An arginine in a loop of bacterial 30S ribosomal protein S7 marked the site studied here, flanked in sequence by another arginine and a glutamate, with helices making up most of the remaining surface. The binder was a nanobody (VHH), and each trial introduced one or more mutations into the running best. All structures were models, and whether a mutation strengthened, weakened or maintained binding was assessed by computation rather than experiment. Residues were numbered sequentially along each chain, not by an antibody scheme.

Target sequence: MITLKRALDNVKPALEVRSRRVGGATYQVPVEVRPDRSTTLALRWLVGYSRQRREKTMIERLANEILDASNGLGASVKRREDTHKMAEANRAFAHYRW

Starting nanobody: QVQLVESGGGLVQTGGSLRLSCAASGRTSSIVLTGWFRQAPGKEREFVSSIVSSTGRTFYANSVKGRFTISRDNAKNTVYLQMNSLKAEDTAVYYCAAAVYRLFGPLNELAYVYWGQGTQVTVSS

Structure prediction before any mutation:
Amino acid sequence: MITLKRALDNVKPALEVRSRRVGGATYQVPVEVRPDRSTTLALRWLVGYSRQRREKTMIERLANEILDASNGLGASVKRREDTHKMAEANRAFAHYRW
Amino acid sequence: QVQLVESGGGLVQTGGSLRLSCAASGRTSSIVLTGWFRQAPGKEREFVSSIVSSTGRTFYANSVKGRFTISRDNAKNTVYLQMNSLKAEDTAVYYCAAAVYRLFGPLNELAYVYWGQGTQVTVSS
């Protein structure tokens, strides 16, 4: 399972944003992702983007998404990158963490 | 999983023509779309053209419609971009790219997973 482990490592987010209401305004606050949630998100993304692939069977779609992710490619890895970019873009609000 | 190699770039005069080739190898059956993007110095990479693997349907950026033609040779796993009536603004590195997802649309870079190394096209006046 080295390929699956590598894919999960490439898709697991370390940071995400969560909404918080402060002083009547709502902010996107960067927070660290707990290990159990990071694994859940990575698996959710791998399965979800697999469904969008061309291959005829879900087995093939998931296998190819995992293989691409293990090489740092594909929409699942891109989703992690975008999640991190959103968190970084809101770094100024980190003092609102709870 | 899929390797893409571009060829056919070079120097050409305004009004001239070039034909780019993109040879695909590996798990080419996963490919939904093959397309061309280009990047001029100091600019963001932009969509040029794409072709659907299953149907042969083609798409073009407005800036190249009527001048560029995308086609394919399934026996060779090769996609071609015939570029006619070239202009100075067509000067760029041209990248071949392959998409494996159905739902991102043919112009959306997110759909394209595999990328070639690029071939330089230079149009001199």

In the starting model, the nanobody's CDR1 lay against target Arg54, Glu55 and Asn64. Its CDR3 met the stretch from Tyr49 to Arg54 and reached across to Glu65, Asp68, Leu73, Gly74, Ala75 and Lys78. Mutations below always refer to the nanobody.

## Trial 1: I31Y

I31Y, in CDR1, was predicted to be beneficial. Tyr31 kept the backbone hydrogen bond that Ile31 had made to target Arg54, and nanobody Ser30 gained packing against target Glu55. Because the tyrosine side chain made no new contact, the benefit may have come indirectly, from how the loop sat. The variant became the running best.

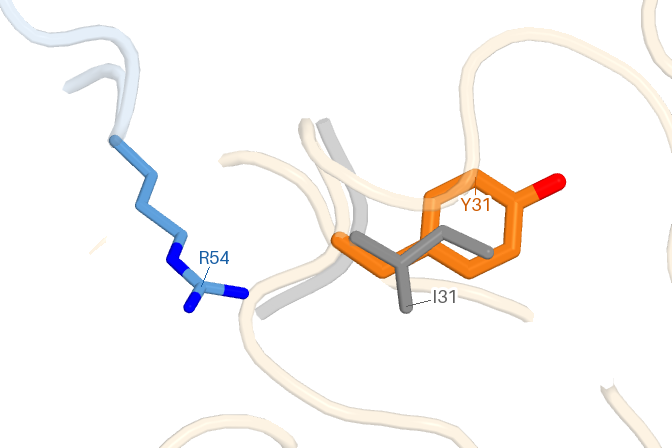
I31Y is shown beside target Arg54, with the old side chain in gray, the new one in orange and target residues in blue. Each close-up shows one of several predicted models, with close polar atoms joined by dashes; only those that persist from model to model count as bonds in the text.

## Trial 2: Y101I/V113T

The CDR3 pair Y101I/V113T ranked far lower than the running best. Tyr101 had packed against target Tyr49, Gln52, Arg53, Glu65 and Ala75, and had hydrogen-bonded to Glu65 and the Ala75 backbone. Val113 had rested on target Gly74. The variant could not be placed reliably on the target. Isoleucine lacks the tyrosine's ring and hydroxyl, and threonine adds polarity at a packing position, so either could have contributed.

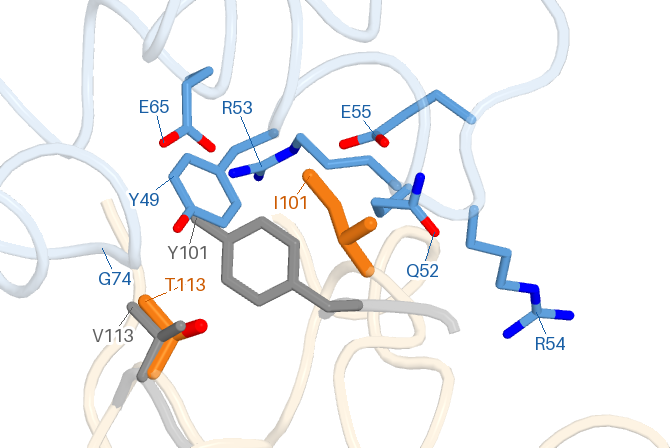
Y101I/V113T is overlaid on the earlier pose, with target Tyr49, Gln52, Arg53, Glu65 and Gly74 among the residues drawn.

## Trial 3: S29W

S29W, in CDR1, was predicted to be strongly deleterious. Like the serine before it, Trp29 only grazed target Arg54. The nanobody shifted, however, and its Arg27 lost a hydrogen bond to target Asn64. The large indole apparently disturbed the loop's placement without finding a surface of its own to cover.

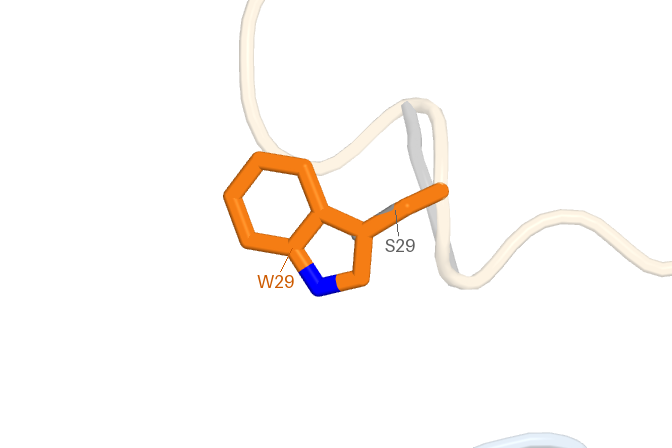
S29W is shown in close-up, with no target residue near enough to be drawn.

## Trial 4: V32P

With V32P, also in CDR1, the design ranked much worse. Val32 had packed against target Arg54, whereas the proline variant had no dependable binding geometry. Proline restricts the backbone and removes its amide hydrogen, which may have distorted the segment presenting nanobody residues 30 and 31 to the target loop.

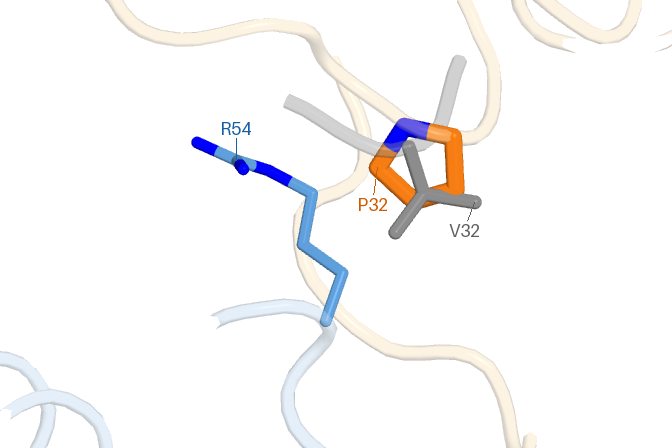
V32P is shown beside target Arg54.

## Trial 5: R27L/Y101L

R27L/Y101L, spanning CDR1 and CDR3, was predicted to be very harmful. Arg27 had packed on and hydrogen-bonded to target Asn64, although it also lay near the like charge of target Arg53. Leucine removed that potential repulsion, but at neither position could its side chain form hydrogen bonds, including those of Tyr101 to target Glu65 and Ala75. No trustworthy complex emerged, and the effects of the mutations could not be separated.

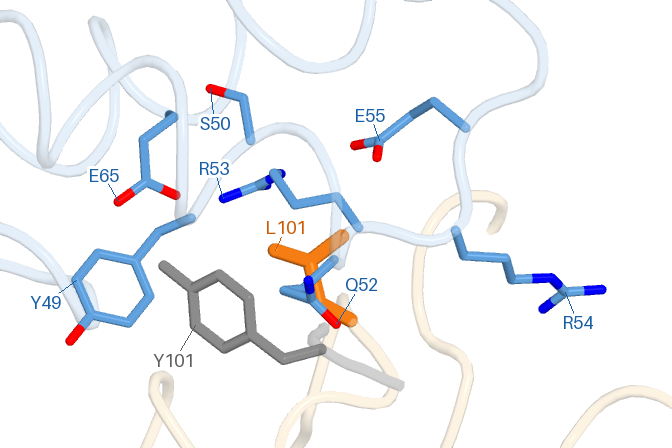
Y101L is overlaid on the earlier pose near target Tyr49, Gln52, Arg53 and Glu65.

## Trial 6: Y101W

Y101W ranked far below the running best. The model could no longer settle on a binding orientation, even though the residue remained aromatic. Tryptophan is broader than tyrosine and carries its hydrogen-bond donor in a different place. The site between target Tyr49, Arg53, Glu65 and Ala75 therefore seemed to call for the particular shape and hydroxyl of tyrosine.

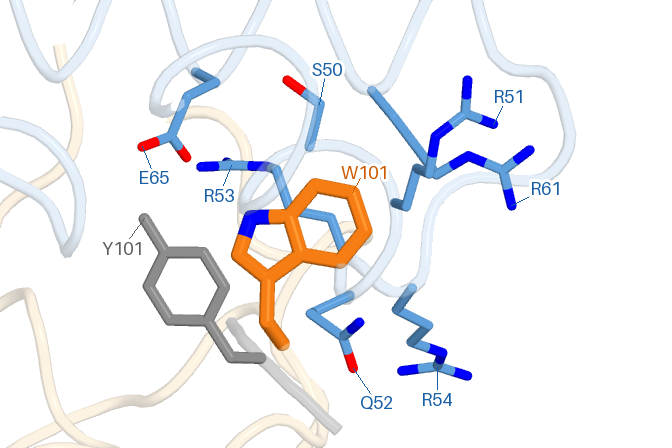
Y101W is overlaid on the earlier pose near target Gln52, Arg53, Arg61 and Glu65.

## Trial 7: R102Q/Y114W

The prediction for R102Q/Y114W, both in CDR3, was strongly deleterious. Arg102 had hydrogen-bonded to the backbone of target Arg51 and Arg53 and paired main chain to main chain with Gln52, while sitting near the positive charge of Arg61. Tyr114 had hydrogen-bonded to target Asp68 and packed on Asp68 and Leu73. The variant's placement was too uncertain to show which contacts survived, and this trial alone could not assign the loss to either mutation.

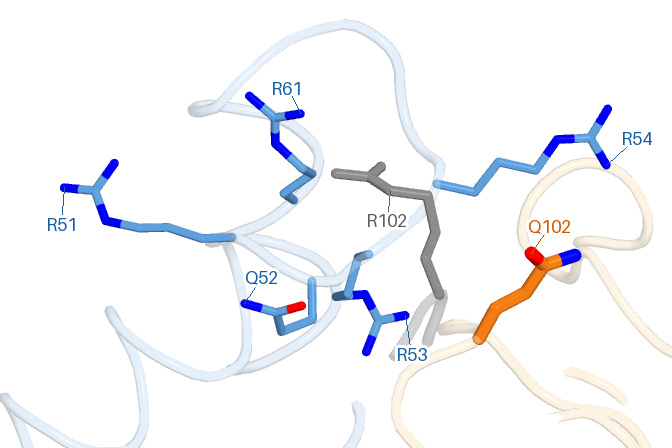
R102Q is overlaid on the earlier pose beside target Arg51, Gln52, Arg53, Arg54 and Arg61.

## Trial 8: V113L

V113L, in CDR3, ranked much lower. Val113 had packed on target Gly74, and the longer leucine reached Asp68 and Leu73 as well, so the added contacts did not explain the result. Leucine may have crowded the region used by nanobody Tyr114, or placed nonpolar bulk against the Asp68 carboxylate.

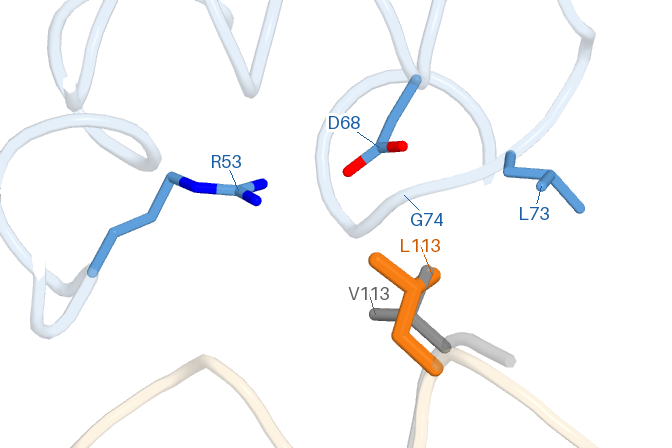
V113L is shown with target Arg53, Asp68, Leu73 and Gly74.

## Trial 9: R102K

R102K was predicted to be helpful. Lys102 kept the main-chain hydrogen bond with target Gln52 and packed along Arg53 and Arg54. It gave up the arginine's hydrogen bonds to the target backbone at Arg51 and Arg53, but was no longer close to Arg61. Relief of that charge repulsion, together with packing by the lysine's aliphatic stem, may have outweighed the lost bonds. The running best now carried I31Y/R102K.

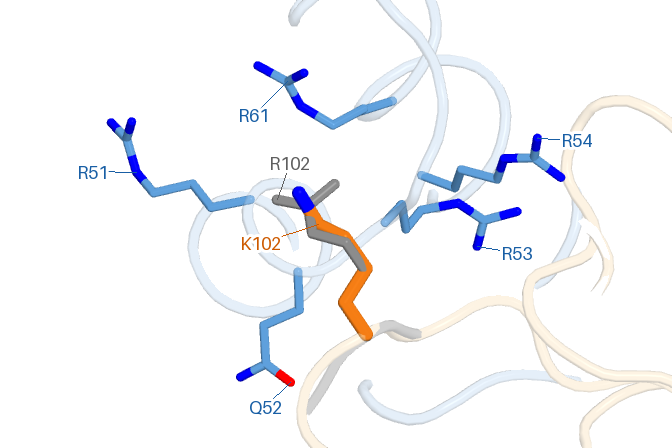
R102K is shown with target Arg51, Gln52, Arg53, Arg54 and Arg61.

## Trial 10: Y31R

Y31R ranked worse than the running best. Tyr31 had made a backbone hydrogen bond to target Arg54, whereas Arg31 scarcely reached that residue. Nanobody Leu33, Val100 and Tyr101 gained contacts with Arg54, but Ser30 lost its hydrogen bond to target Glu55. Nanobody Arg27 moved away from target Arg53 and also lost a salt bridge it had by then formed with Asp68. An extra positive charge near the arginine-rich target loop plausibly displaced CDR1.

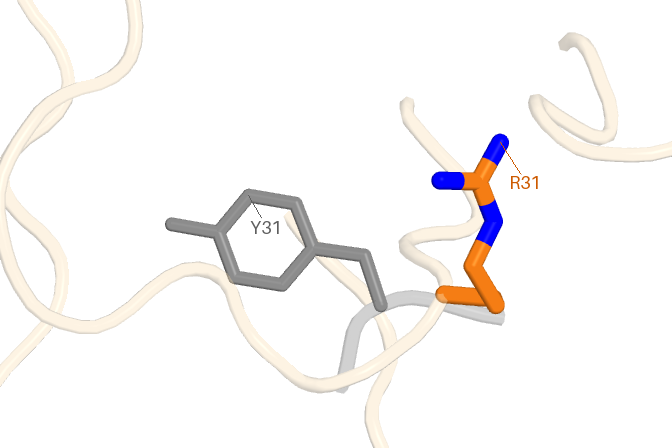
Y31R is shown with the earlier nanobody overlaid on the new pose, and no target residue is near enough to be drawn.

## Trial 11: Y114W

On its own, Y114W was predicted to be highly deleterious. Trp114 still packed on target Asp68, but the tyrosine's hydrogen bond to that residue and its packing on Leu73 were gone, and the nanobody shifted. The indole apparently could not serve both neighbors as the phenol had. This mutation might thus have sufficed for the loss in trial 7, leaving the effect of R102Q unknown.

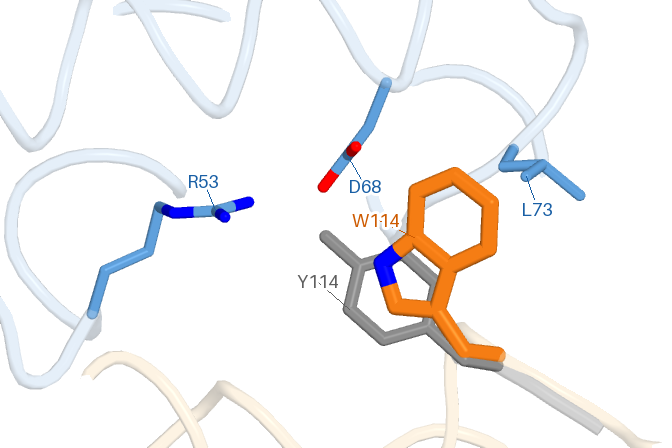
Y114W is shown with target Arg53, Asp68 and Leu73.

## Trial 12: K102L

K102L was predicted to be essentially neutral. Leu102 preserved the main-chain bond with target Gln52 and the packing on Arg53 and Arg54, and added packing on Gln52. Nanobody Val100 also gained a main-chain hydrogen bond with Arg54. Position 102 thus seemed to need no positive charge, working instead through its backbone and aliphatic surface. The running best retained Lys102.

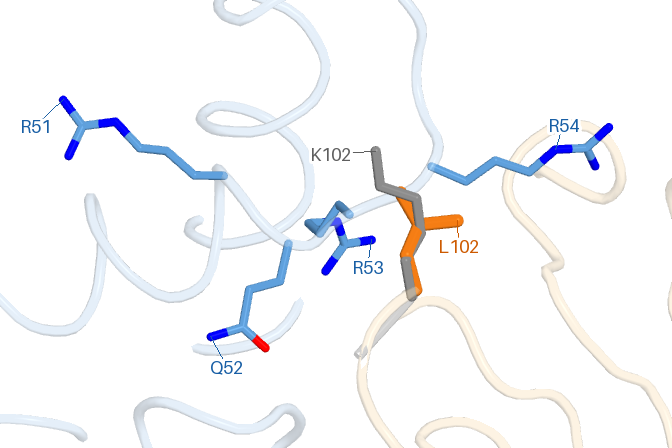
K102L is shown with target Arg51, Gln52, Arg53 and Arg54.

## Trial 13: F104Y/L110F

The CDR3 pair F104Y/L110F ranked higher. Phe104 had only brushed target Tyr49 and Gln52, whereas Tyr104, with its added hydroxyl, hydrogen-bonded to Gln52 and packed against it. Leu110 had packed only on target Lys78. Phe110 extended that packing to Tyr49 and Ala75 and made a backbone hydrogen bond to Lys78. Both residues appeared to engage the helices more fully, although neither was tested alone. Both joined I31Y/R102K in the running best.

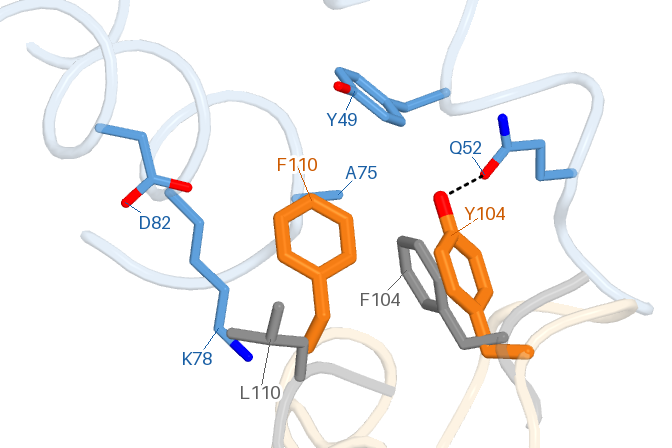
F104Y/L110F is shown with target Tyr49, Gln52, Ala75, Lys78 and Asp82.

## Trial 14: Y114H

Y114H ranked far worse. His114 kept a hydrogen bond to target Asp68 but lost the tyrosine's packing on Asp68 and Leu73, while nanobody Arg27 gained packing on target Leu67. Together with the tryptophan result, this suggested that neither the hydrogen bond nor partial packing was enough alone.

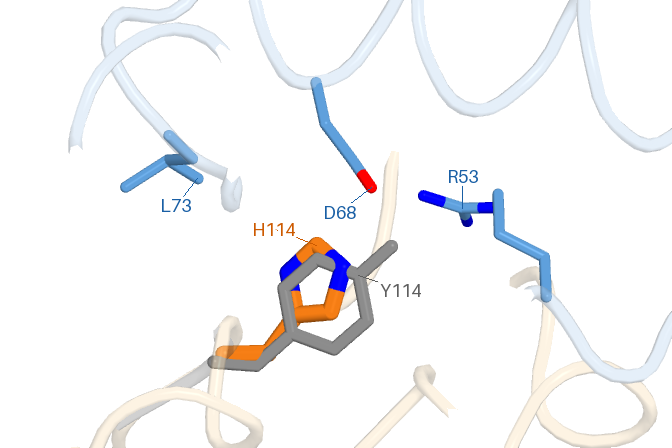
Y114H is shown with target Arg53, Asp68 and Leu73.

## Trial 15: Y101R

Y101R was predicted to be severely harmful, and the modelled complex became unreliable. Arginine could in principle have paired with target Glu65, but it would also have brought a positive charge beside Arg53 and removed the ring that packed among Tyr49, Gln52 and Ala75. As with the other replacements here, losing the tyrosine's combined packing and hydrogen bonding was a likely cause.

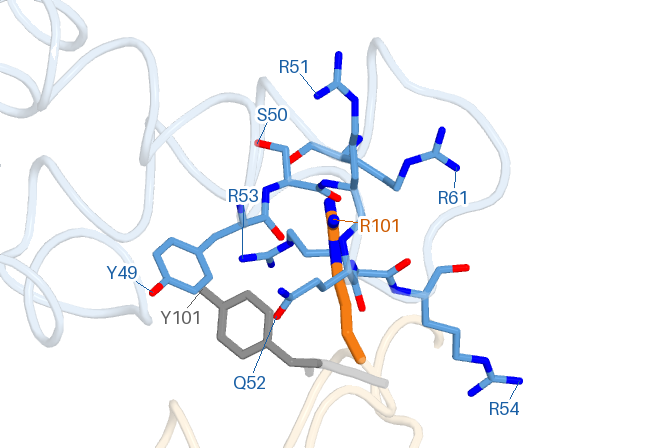
Y101R is overlaid on the earlier pose near target Tyr49, Gln52, Arg53 and Arg61.

## Trial 16: K102P

With K102P, the design ranked much lower, and no credible docking arrangement was found. Arginine, lysine and leucine had all made the main-chain hydrogen bond with target Gln52. Proline has no amide hydrogen to donate and constrains the chain, so it may have broken that pairing or mispositioned the adjacent nanobody Tyr101.

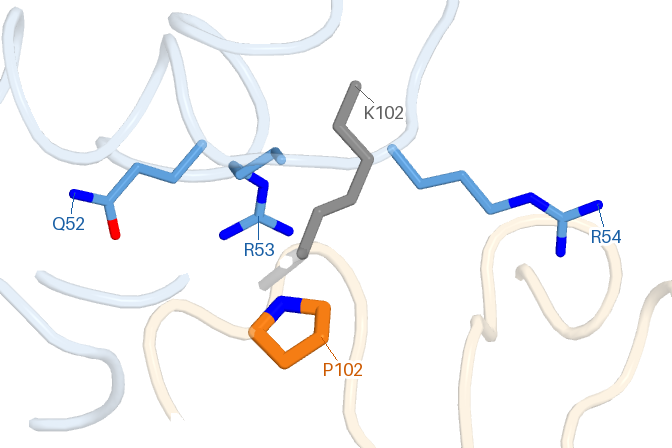
K102P is overlaid on the earlier pose beside target Gln52, Arg53 and Arg54.

## Trial 17: S53T/Y114K

S53T/Y114K, in CDR2 and CDR3 respectively, was predicted to be strongly deleterious. Nanobody Ser53 had made only marginal contact with target Arg54, whereas Tyr114 had engaged Asp68 and Leu73. The variant's position on the target was left uncertain. Lysine offered a charge complementary to Asp68 but no ring to cover Leu73. Given the earlier results at position 114, Y114K was the likelier cause, although S53T could not be excluded.

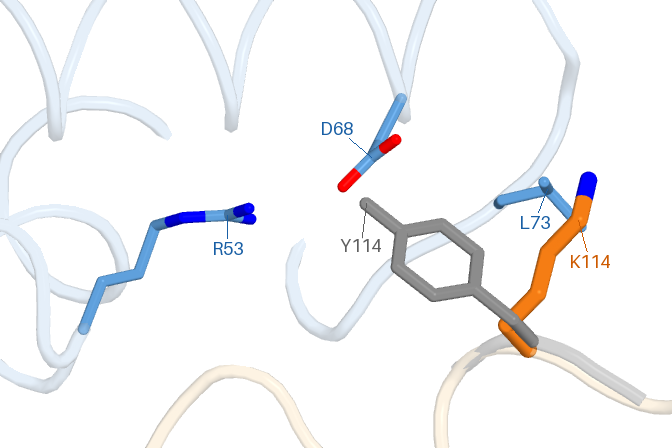
Y114K is overlaid on the earlier pose with target Arg53, Asp68 and Leu73.

## Final design and site preferences

The best design overall came from trial 13 and carried I31Y/R102K/F104Y/L110F. It ranked far higher than the starting nanobody, and its interface was predicted with confidence.

Final nanobody: QVQLVESGGGLVQTGGSLRLSCAASGRTSSYVLTGWFRQAPGKEREFVSSIVSSTGRTFYANSVKGRFTISRDNAKNTVYLQMNSLKAEDTAVYYCAAAVYKLYGPLNEFAYVYWGQGTQVTVSS

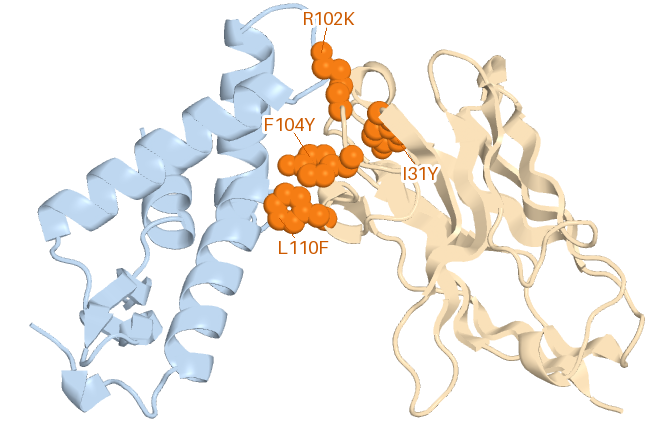
The final complex is shown with the target in pale blue, the nanobody in pale orange and the side chains that differ from the start as orange spheres.

The predictions favored an interface built on CDR3 tyrosines that both packed and hydrogen-bonded. Nanobody Tyr101 sat among target Tyr49, Gln52, Arg53, Glu65 and Ala75, and Tyr114 spanned target Asp68 and Leu73. Every variant that replaced either ranked far lower, even when the substitute was aromatic. At nanobody position 102, lysine or leucine was preferred to arginine, with the backbone free to pair with target Gln52. Tyr104 and Phe110 were favored as a pair, the former bonding to target Gln52 and the latter covering Tyr49, Ala75 and Lys78. Compact valine suited position 113, over target Leu73 and Gly74.

In CDR1, the models favored tyrosine at position 31, with its backbone bonded to target Arg54. It was accompanied by Val32 packing on Arg54, Ser30 bonding to target Glu55 and Arg27 forming a salt bridge with target Asp68. The predictions argued against proline at nanobody positions 32 and 102, added bulk at 29 and 113, and arginine at 31, 101 and 102, close to the target's own arginines.